Scientist: The target is a nucleotidyltransferase domain-containing protein from Pseudomonas.

Target sequence: MINSYKEDLSYKEDLLIYGFGSYFNGRTEFQDIDLLIVHDNTDEKSCTFAIKLKEIFSTQINDAHISILSKKEVMQLDFIRKSKSILIGSVSSNAMSIEAIAIREKIIGQHPAPSRNTHNVEM

Starting binder: MKIEVRYPRPPKEIPPEKLKKYVEKAIEIVKEEVEEDENATIVVISDNLYIFWPNGEMKQYRLN

Backbone model:
Amino acid sequence: MINSYKEDLSYKEDLLIYGFGSYFNGRTEFQDIDLLIVHDNTDEKSCTFAIKLKEIFSTQINDAHISILSKKEVMQLDFIRKSKSILIGSVSSNAMSIEAIAIREKIIGQHPAPSRNTHNVEM
Amino acid sequence: MKIEVRYPRPPKEIPPEKLKKYVEKAIEIVKEEVEEDENATIVVISDNLYIFWPNGEMKQYRLN
Repeated sequence: MINSYKEDLSYKEDLLIYGFGSYFNGRTEFQDIDLLIVHDNTDEKSCTFAIKLKEIFSTQINDAHISILSKKEVMQLDFIRKSKSILIGSVSSNAMSIEAIAIREKIIGQHPAPSRNTHNVEM
Repeated sequence: MKIEVRYPRPPKEIPPEKLKKYVEKAIEIVKEEVEEDENATIVVISDNLYIFWPNGEMKQYRLN
């Protein structure tokens, strides 16, 4: 109880959102929307932000495959280069709900056509 | 073949019994998709399996 004030008030971060795979690499055919959330570190608060953001995107984006890595893990795996990820944007831990909507709009805007296709409109 | 298994941060995202099941499924997929003499990098992050080949190709699979 006494520790909750200190933890909540003293910490915030910007989480980075990357896209990779065929959806983001200019191909006309894709099956899934591949996303990577990059958060600051392995502290419990940073991990909690990442989990919550993944939950938000999972409810808002059909067929999303979402991975979570800390900044150190991204560097250790060389994941951004190996997966050819592109940066979509960032989400502040203090405003995840509203900023996630803006990121969703950027993601959906990559492929404007299939809103009338039966596969993509059946959310 | 180089295998780099990364368990996720955050550590509580996936219960341990599910993570074990995901790793077992990943092993089965790798056996079918990667020859023993291939130089592929295998990465498991949460419920996702990624296979990277030196030629720059990548395949991914969901494990849940």

Colleague: All structures and binding outcomes here are computed predictions, not measurements.

Scientist: The first mutant combines Y22L and V43D. Binder Y22 has no steady target contact, while V43 packs against target L77. What happens to binding?

Colleague: It likely drops sharply, and no reliable pose emerges. Putting a charged aspartate against leucine is a plausible cause, though Y22L could also disturb the binder's helix.

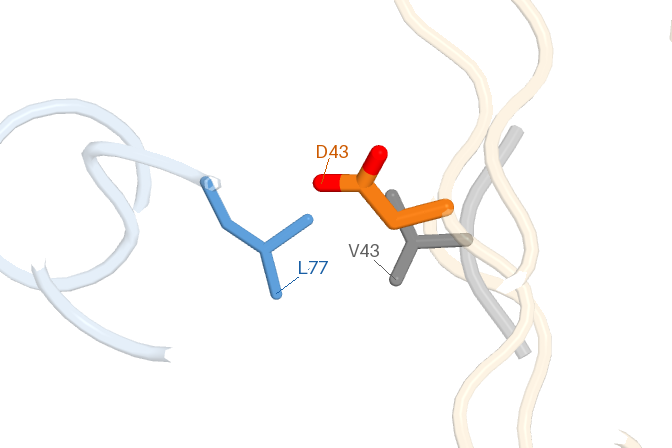
V43D beside target L77, with the old side chain gray, the new one orange and target residues blue. Dashes in these pictures mark polar contacts in a single prediction; the discussion ignores those that don't recur across predictions.

Scientist: Back on the starting design, take S46Q and Y50A. S46 grazes target K54, while Y50 packs against target F20 and F79 and hydrogen-bonds to S67. What's the effect?

Colleague: Negative, and strongly so, with no dependable complex predicted. Alanine offers neither ring nor hydroxyl, which may explain it, but S46Q isn't cleared.

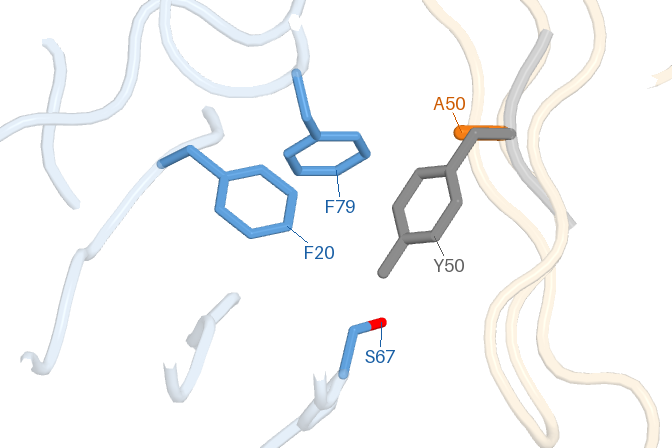
Y50A, overlaid on the earlier pose, with target F20, S67 and F79.

Scientist: R9 touches target T42 and E73, and I45 packs against target L69 and F79. Do R9M and I45Y enhance binding?

Colleague: No, predicted binding falls steeply and the pose is uncertain. Tyrosine may be too bulky for isoleucine's place, and methionine removes a positive charge near target E73.

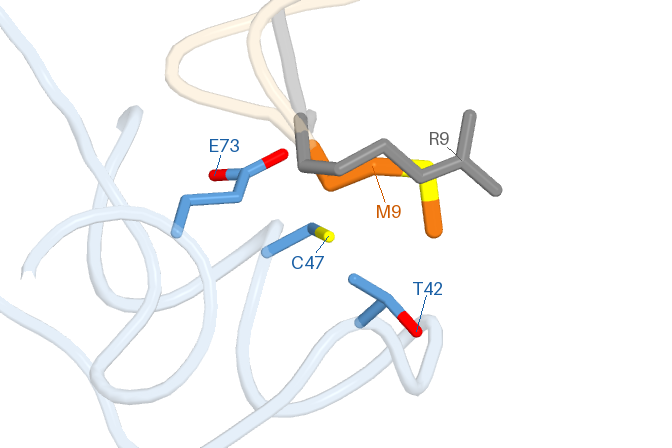
R9M, overlaid on the earlier pose, with target T42, C47 and E73.

Scientist: E13 touches target I51 and forms a salt bridge with K54. F52 lies against target F79, K82 and S83. True or false: E13Q with F52V makes a weaker binder.

Colleague: True, it is predicted to be much weaker, without a convincing pose. Glutamine cannot form the salt bridge and valine covers less surface than phenylalanine, so either could matter.

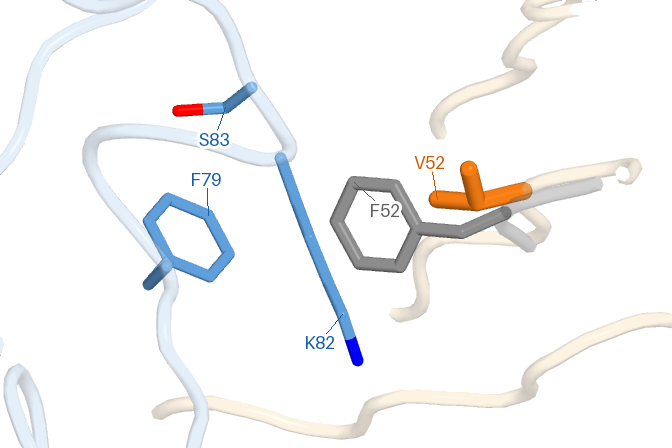
F52V, overlaid on the earlier pose, with target F79, K82 and S83.

Scientist: Assess whether I45M with Q60Y damages binding. I45 sits against target L69 and F79, and Q60 hydrogen-bonds to target D34 and H65.

Colleague: It does; modelled binding suffers badly, and the binder finds no clear placement. Methionine may fit less snugly than branched isoleucine, or tyrosine may crowd the polar site.

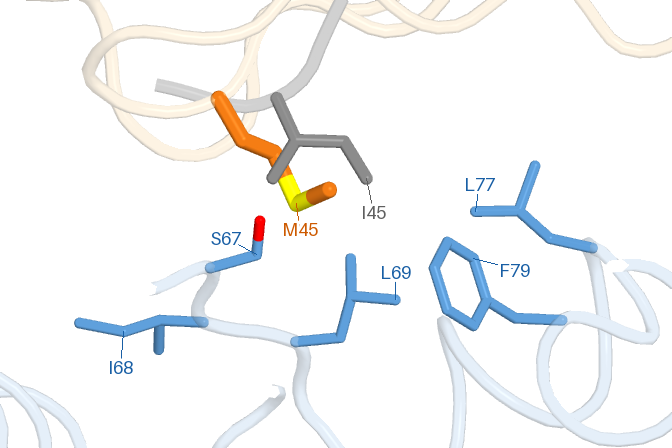
I45M with target S67, I68, L69, L77 and F79.

Scientist: What happens with P15S and K18E? Neither the loop proline nor the helix lysine steadily touches the target.

Colleague: Binding likely goes up, and this becomes the best design so far. Neither new residue makes steady contact, while binder R9 loses its packing on target E73, and binder E13 on target I51. The contacts don't explain the gain.

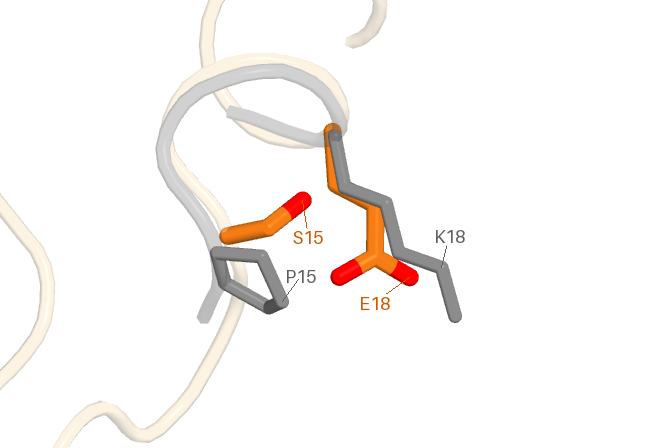
P15S and K18E, with no target residue close enough to draw.

Scientist: On that design, P10 packs against target C47 and E13 pairs with target K54. What's the effect of P10F and E13S?

Colleague: Negative, with a large predicted loss. F10 only brushes target I51, and S13 has no steady contact. Losing the salt bridge may hurt, as may replacing the loop's rigid proline with a bulky ring.

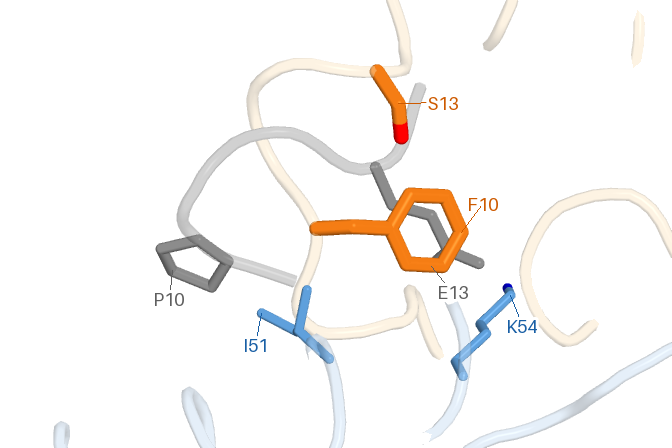
P10F and E13S with target I51 and K54, the old binder overlaid on the new pose.

Scientist: Do E24K and Y50H enhance binding? Helix residue E24 has no steady target contact, and Y50 still meets target F20, F79 and S67.

Colleague: No, they greatly reduce predicted binding, leaving no trustworthy pose. Smaller, more polar histidine may pack poorly against the two phenylalanines, although the charge reversal could contribute.

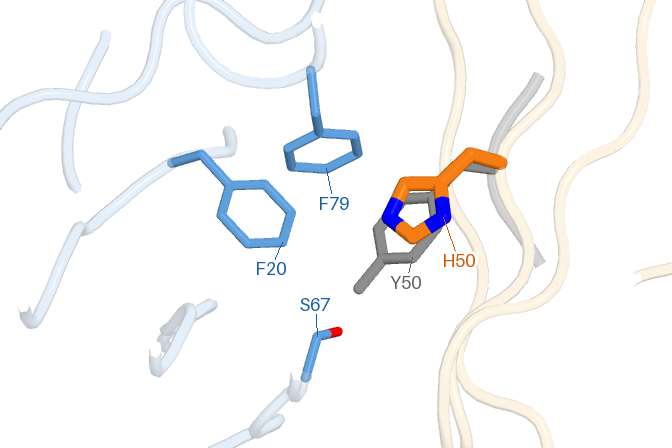
Y50H with target F20, S67 and F79.

Scientist: Now Y50H, at that same site, comes with Q60K, where glutamine hydrogen-bonds to target D34. True or false: this mutant binds more weakly.

Colleague: True, far more weakly by prediction, again with no settled pose. Every mutant replacing Y50 has fared this way, which points toward the tyrosine without isolating it.

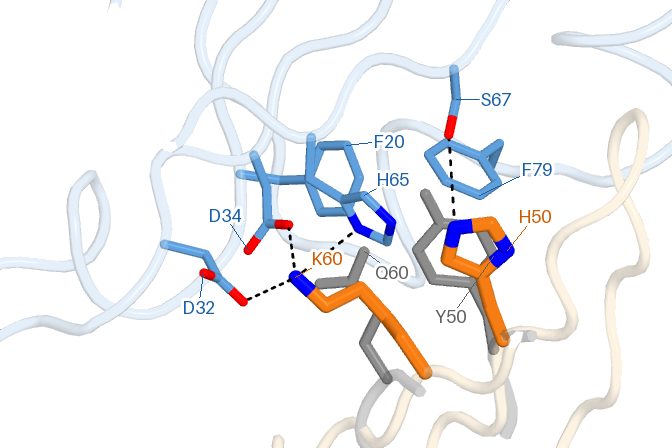
Q60K and Y50H with target F20, D32, D34, H65, S67 and F79.

Scientist: Assess whether P10V with N48V damages binding. P10 touches target C47, and N48 hydrogen-bonds to target S67.

Colleague: It does; expected binding suffers. V10 packs against target C47 and I51, but V48 has no steady contact. Valine's side chain cannot hydrogen-bond, so the lost link to target S67 is a reasonable suspect.

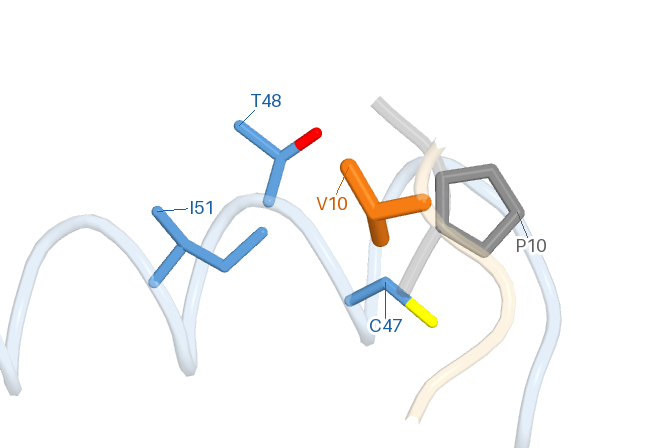
P10V with target C47, T48 and I51.

Scientist: R6 packs against target E73 and L77, and P10 against target C47. What happens with R6M and P10H?

Colleague: Binding likely stays put, so the best design so far is unchanged. M6 keeps both contacts and adds target L69, while H10 shifts to target I51. Methionine may stand in for arginine's nonpolar stem, and proline seems dispensable, at least in this pairing.

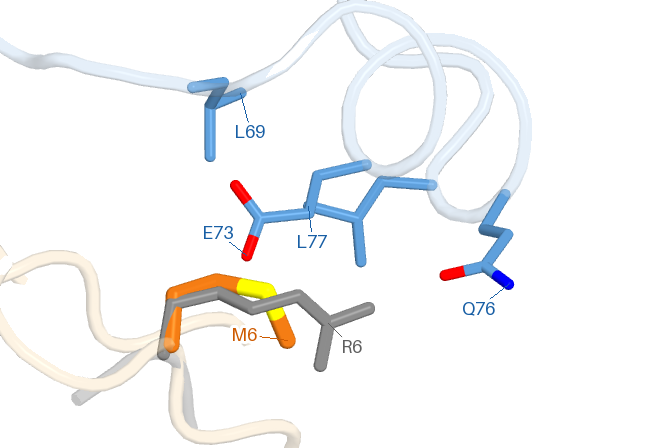
R6M with target L69, E73, Q76 and L77.

Scientist: In the best design so far, R9 lies against target C47, I51 and I68 and forms a salt bridge with E73. F52 contacts target F79, K82 and S83. A verdict on R9S with F52Y?

Colleague: Negative, heavily so, with no credible pose predicted. Serine lacks arginine's reach and charge, and tyrosine's added hydroxyl may not fit where phenylalanine packs.

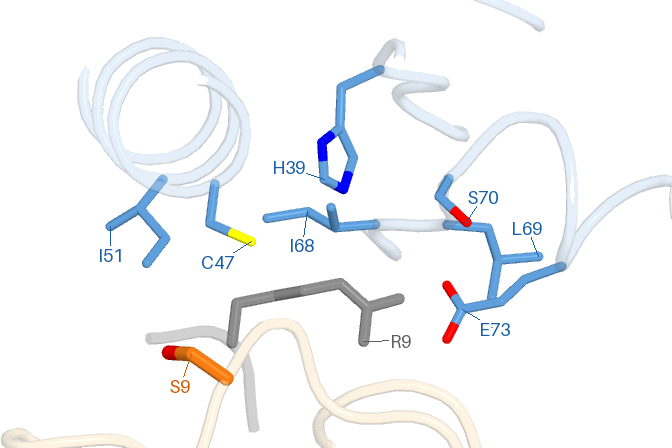
R9S, overlaid on the earlier pose, with target residues including C47, I51, I68 and E73.

Scientist: Do R6W and N48Y enhance binding? R6 rests on target E73 and L77, and N48 bonds to target S67.

Colleague: No, they reduce modelled binding. W6 keeps only target L77, and Y48 packs against and hydrogen-bonds to target H65 instead of S67. Binder I45 loses target S67, and binder R62 loses target H65. The large rings may displace their neighbours, and both substitutions at 48 give up asparagine's bond.

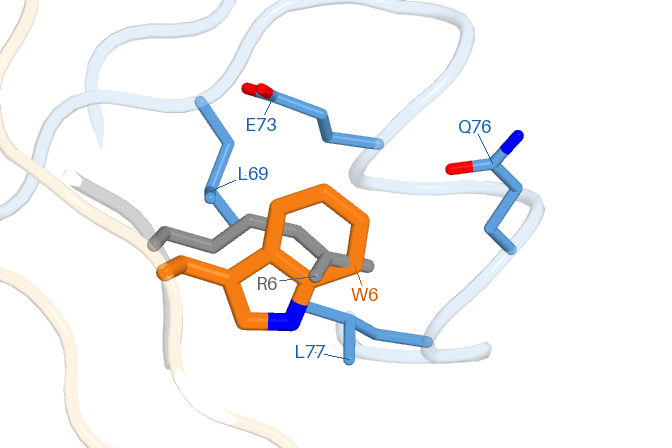
R6W with target L69, E73, Q76 and L77.

Scientist: T41 barely reaches target K82, and Q60 hydrogen-bonds to target D34. True or false: T41E with Q60K weakens binding.

Colleague: False, it is predicted to bind more strongly and becomes the best design so far. E41 forms a salt bridge with target K82. K60 packs against target D34, forms a salt bridge with it and hydrogen-bonds to target H65. Binder P8 and E13 also gain packing on target I68 and I51, respectively. Complementary charges probably help, though neither substitution can take sole credit. This also suggests Y50H was the problem in its pairing with Q60K.

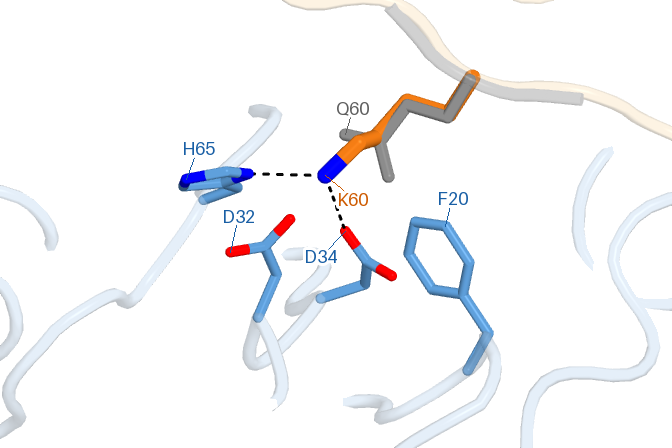
Q60K with target F20, D32, D34 and H65.

Scientist: Here R6 packs against target L69 and E73, and I45 against target S67, L69 and F79. Assess whether R6H with I45H damages binding.

Colleague: It does; predicted binding suffers severely, and no pose is well supported. A polar ring may suit the hydrophobic site at 45 poorly. Tyrosine and methionine there accompanied large losses too, always alongside another substitution.

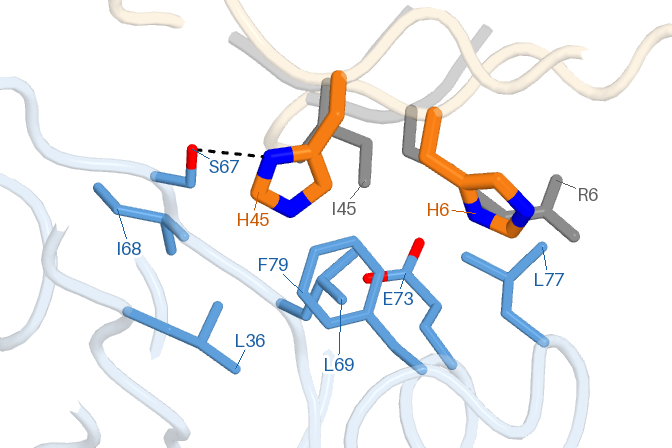
I45H and R6H with target residues including L69, E73, L77 and F79.

Scientist: R9 now only skims target T42, C47 and I51, and N64 has no steady contact. What happens with R9S and N64Q?

Colleague: Binding likely goes down. S9 hydrogen-bonds to target E73, and Q64 makes no steady contact. Binder P10 gains target I51 and I68, binder P8 loses target I68, and binder R62 gains a hydrogen bond to target H65. These shifts don't clearly explain the decline. Since R9S keeps a pose here, F52Y may have driven the larger loss earlier, though the backgrounds differ.

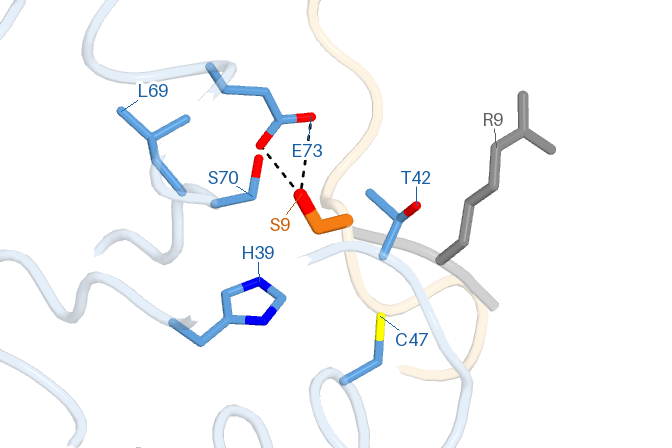
R9S with target residues including T42, C47 and E73, the old binder overlaid on the new pose.

Scientist: Which design is best overall?

Colleague: The one carrying P15S, K18E, T41E and Q60K. It is predicted to bind far better than the start, with a confidently modelled interface.

Its sequence: MKIEVRYPRPPKEISPEELKKYVEKAIEIVKEEVEEDENAEIVVISDNLYIFWPNGEMKKYRLN

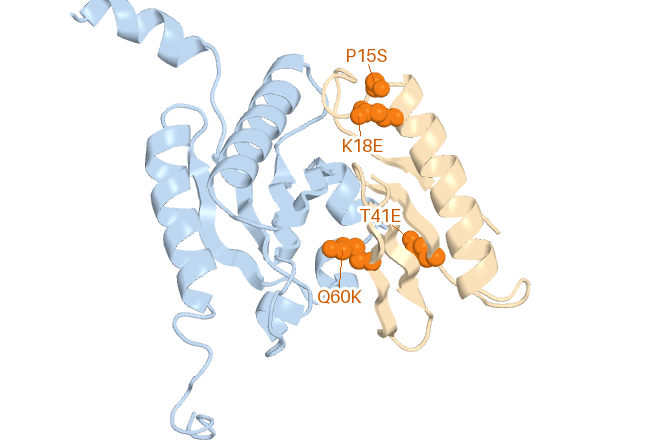
The final complex, with the target pale blue, the binder pale orange and the changed side chains as orange spheres.

Scientist: What does this target want from a binder?

Colleague: The predictions favor a hydrophobic strand surface, with binder V43, I45, Y50, F52 and M58 covering target F20, L69, L77 and F79. Binder N48 and Y50 supply hydrogen bonds to target S67. Around that core, they favor complementary charges: binder E13 for target K54, E41 for target K82, and K60 for target D34. Binder positions 6 and 10 appear to allow some variation, and S15 with E18 is favored for reasons the contacts don't reveal.

They disfavor adding charge or polarity to the hydrophobic core, reshaping I45, Y50 or F52, and giving up N48, E13 or R9. Because every mutant carries two substitutions, these preferences for individual positions remain inferences.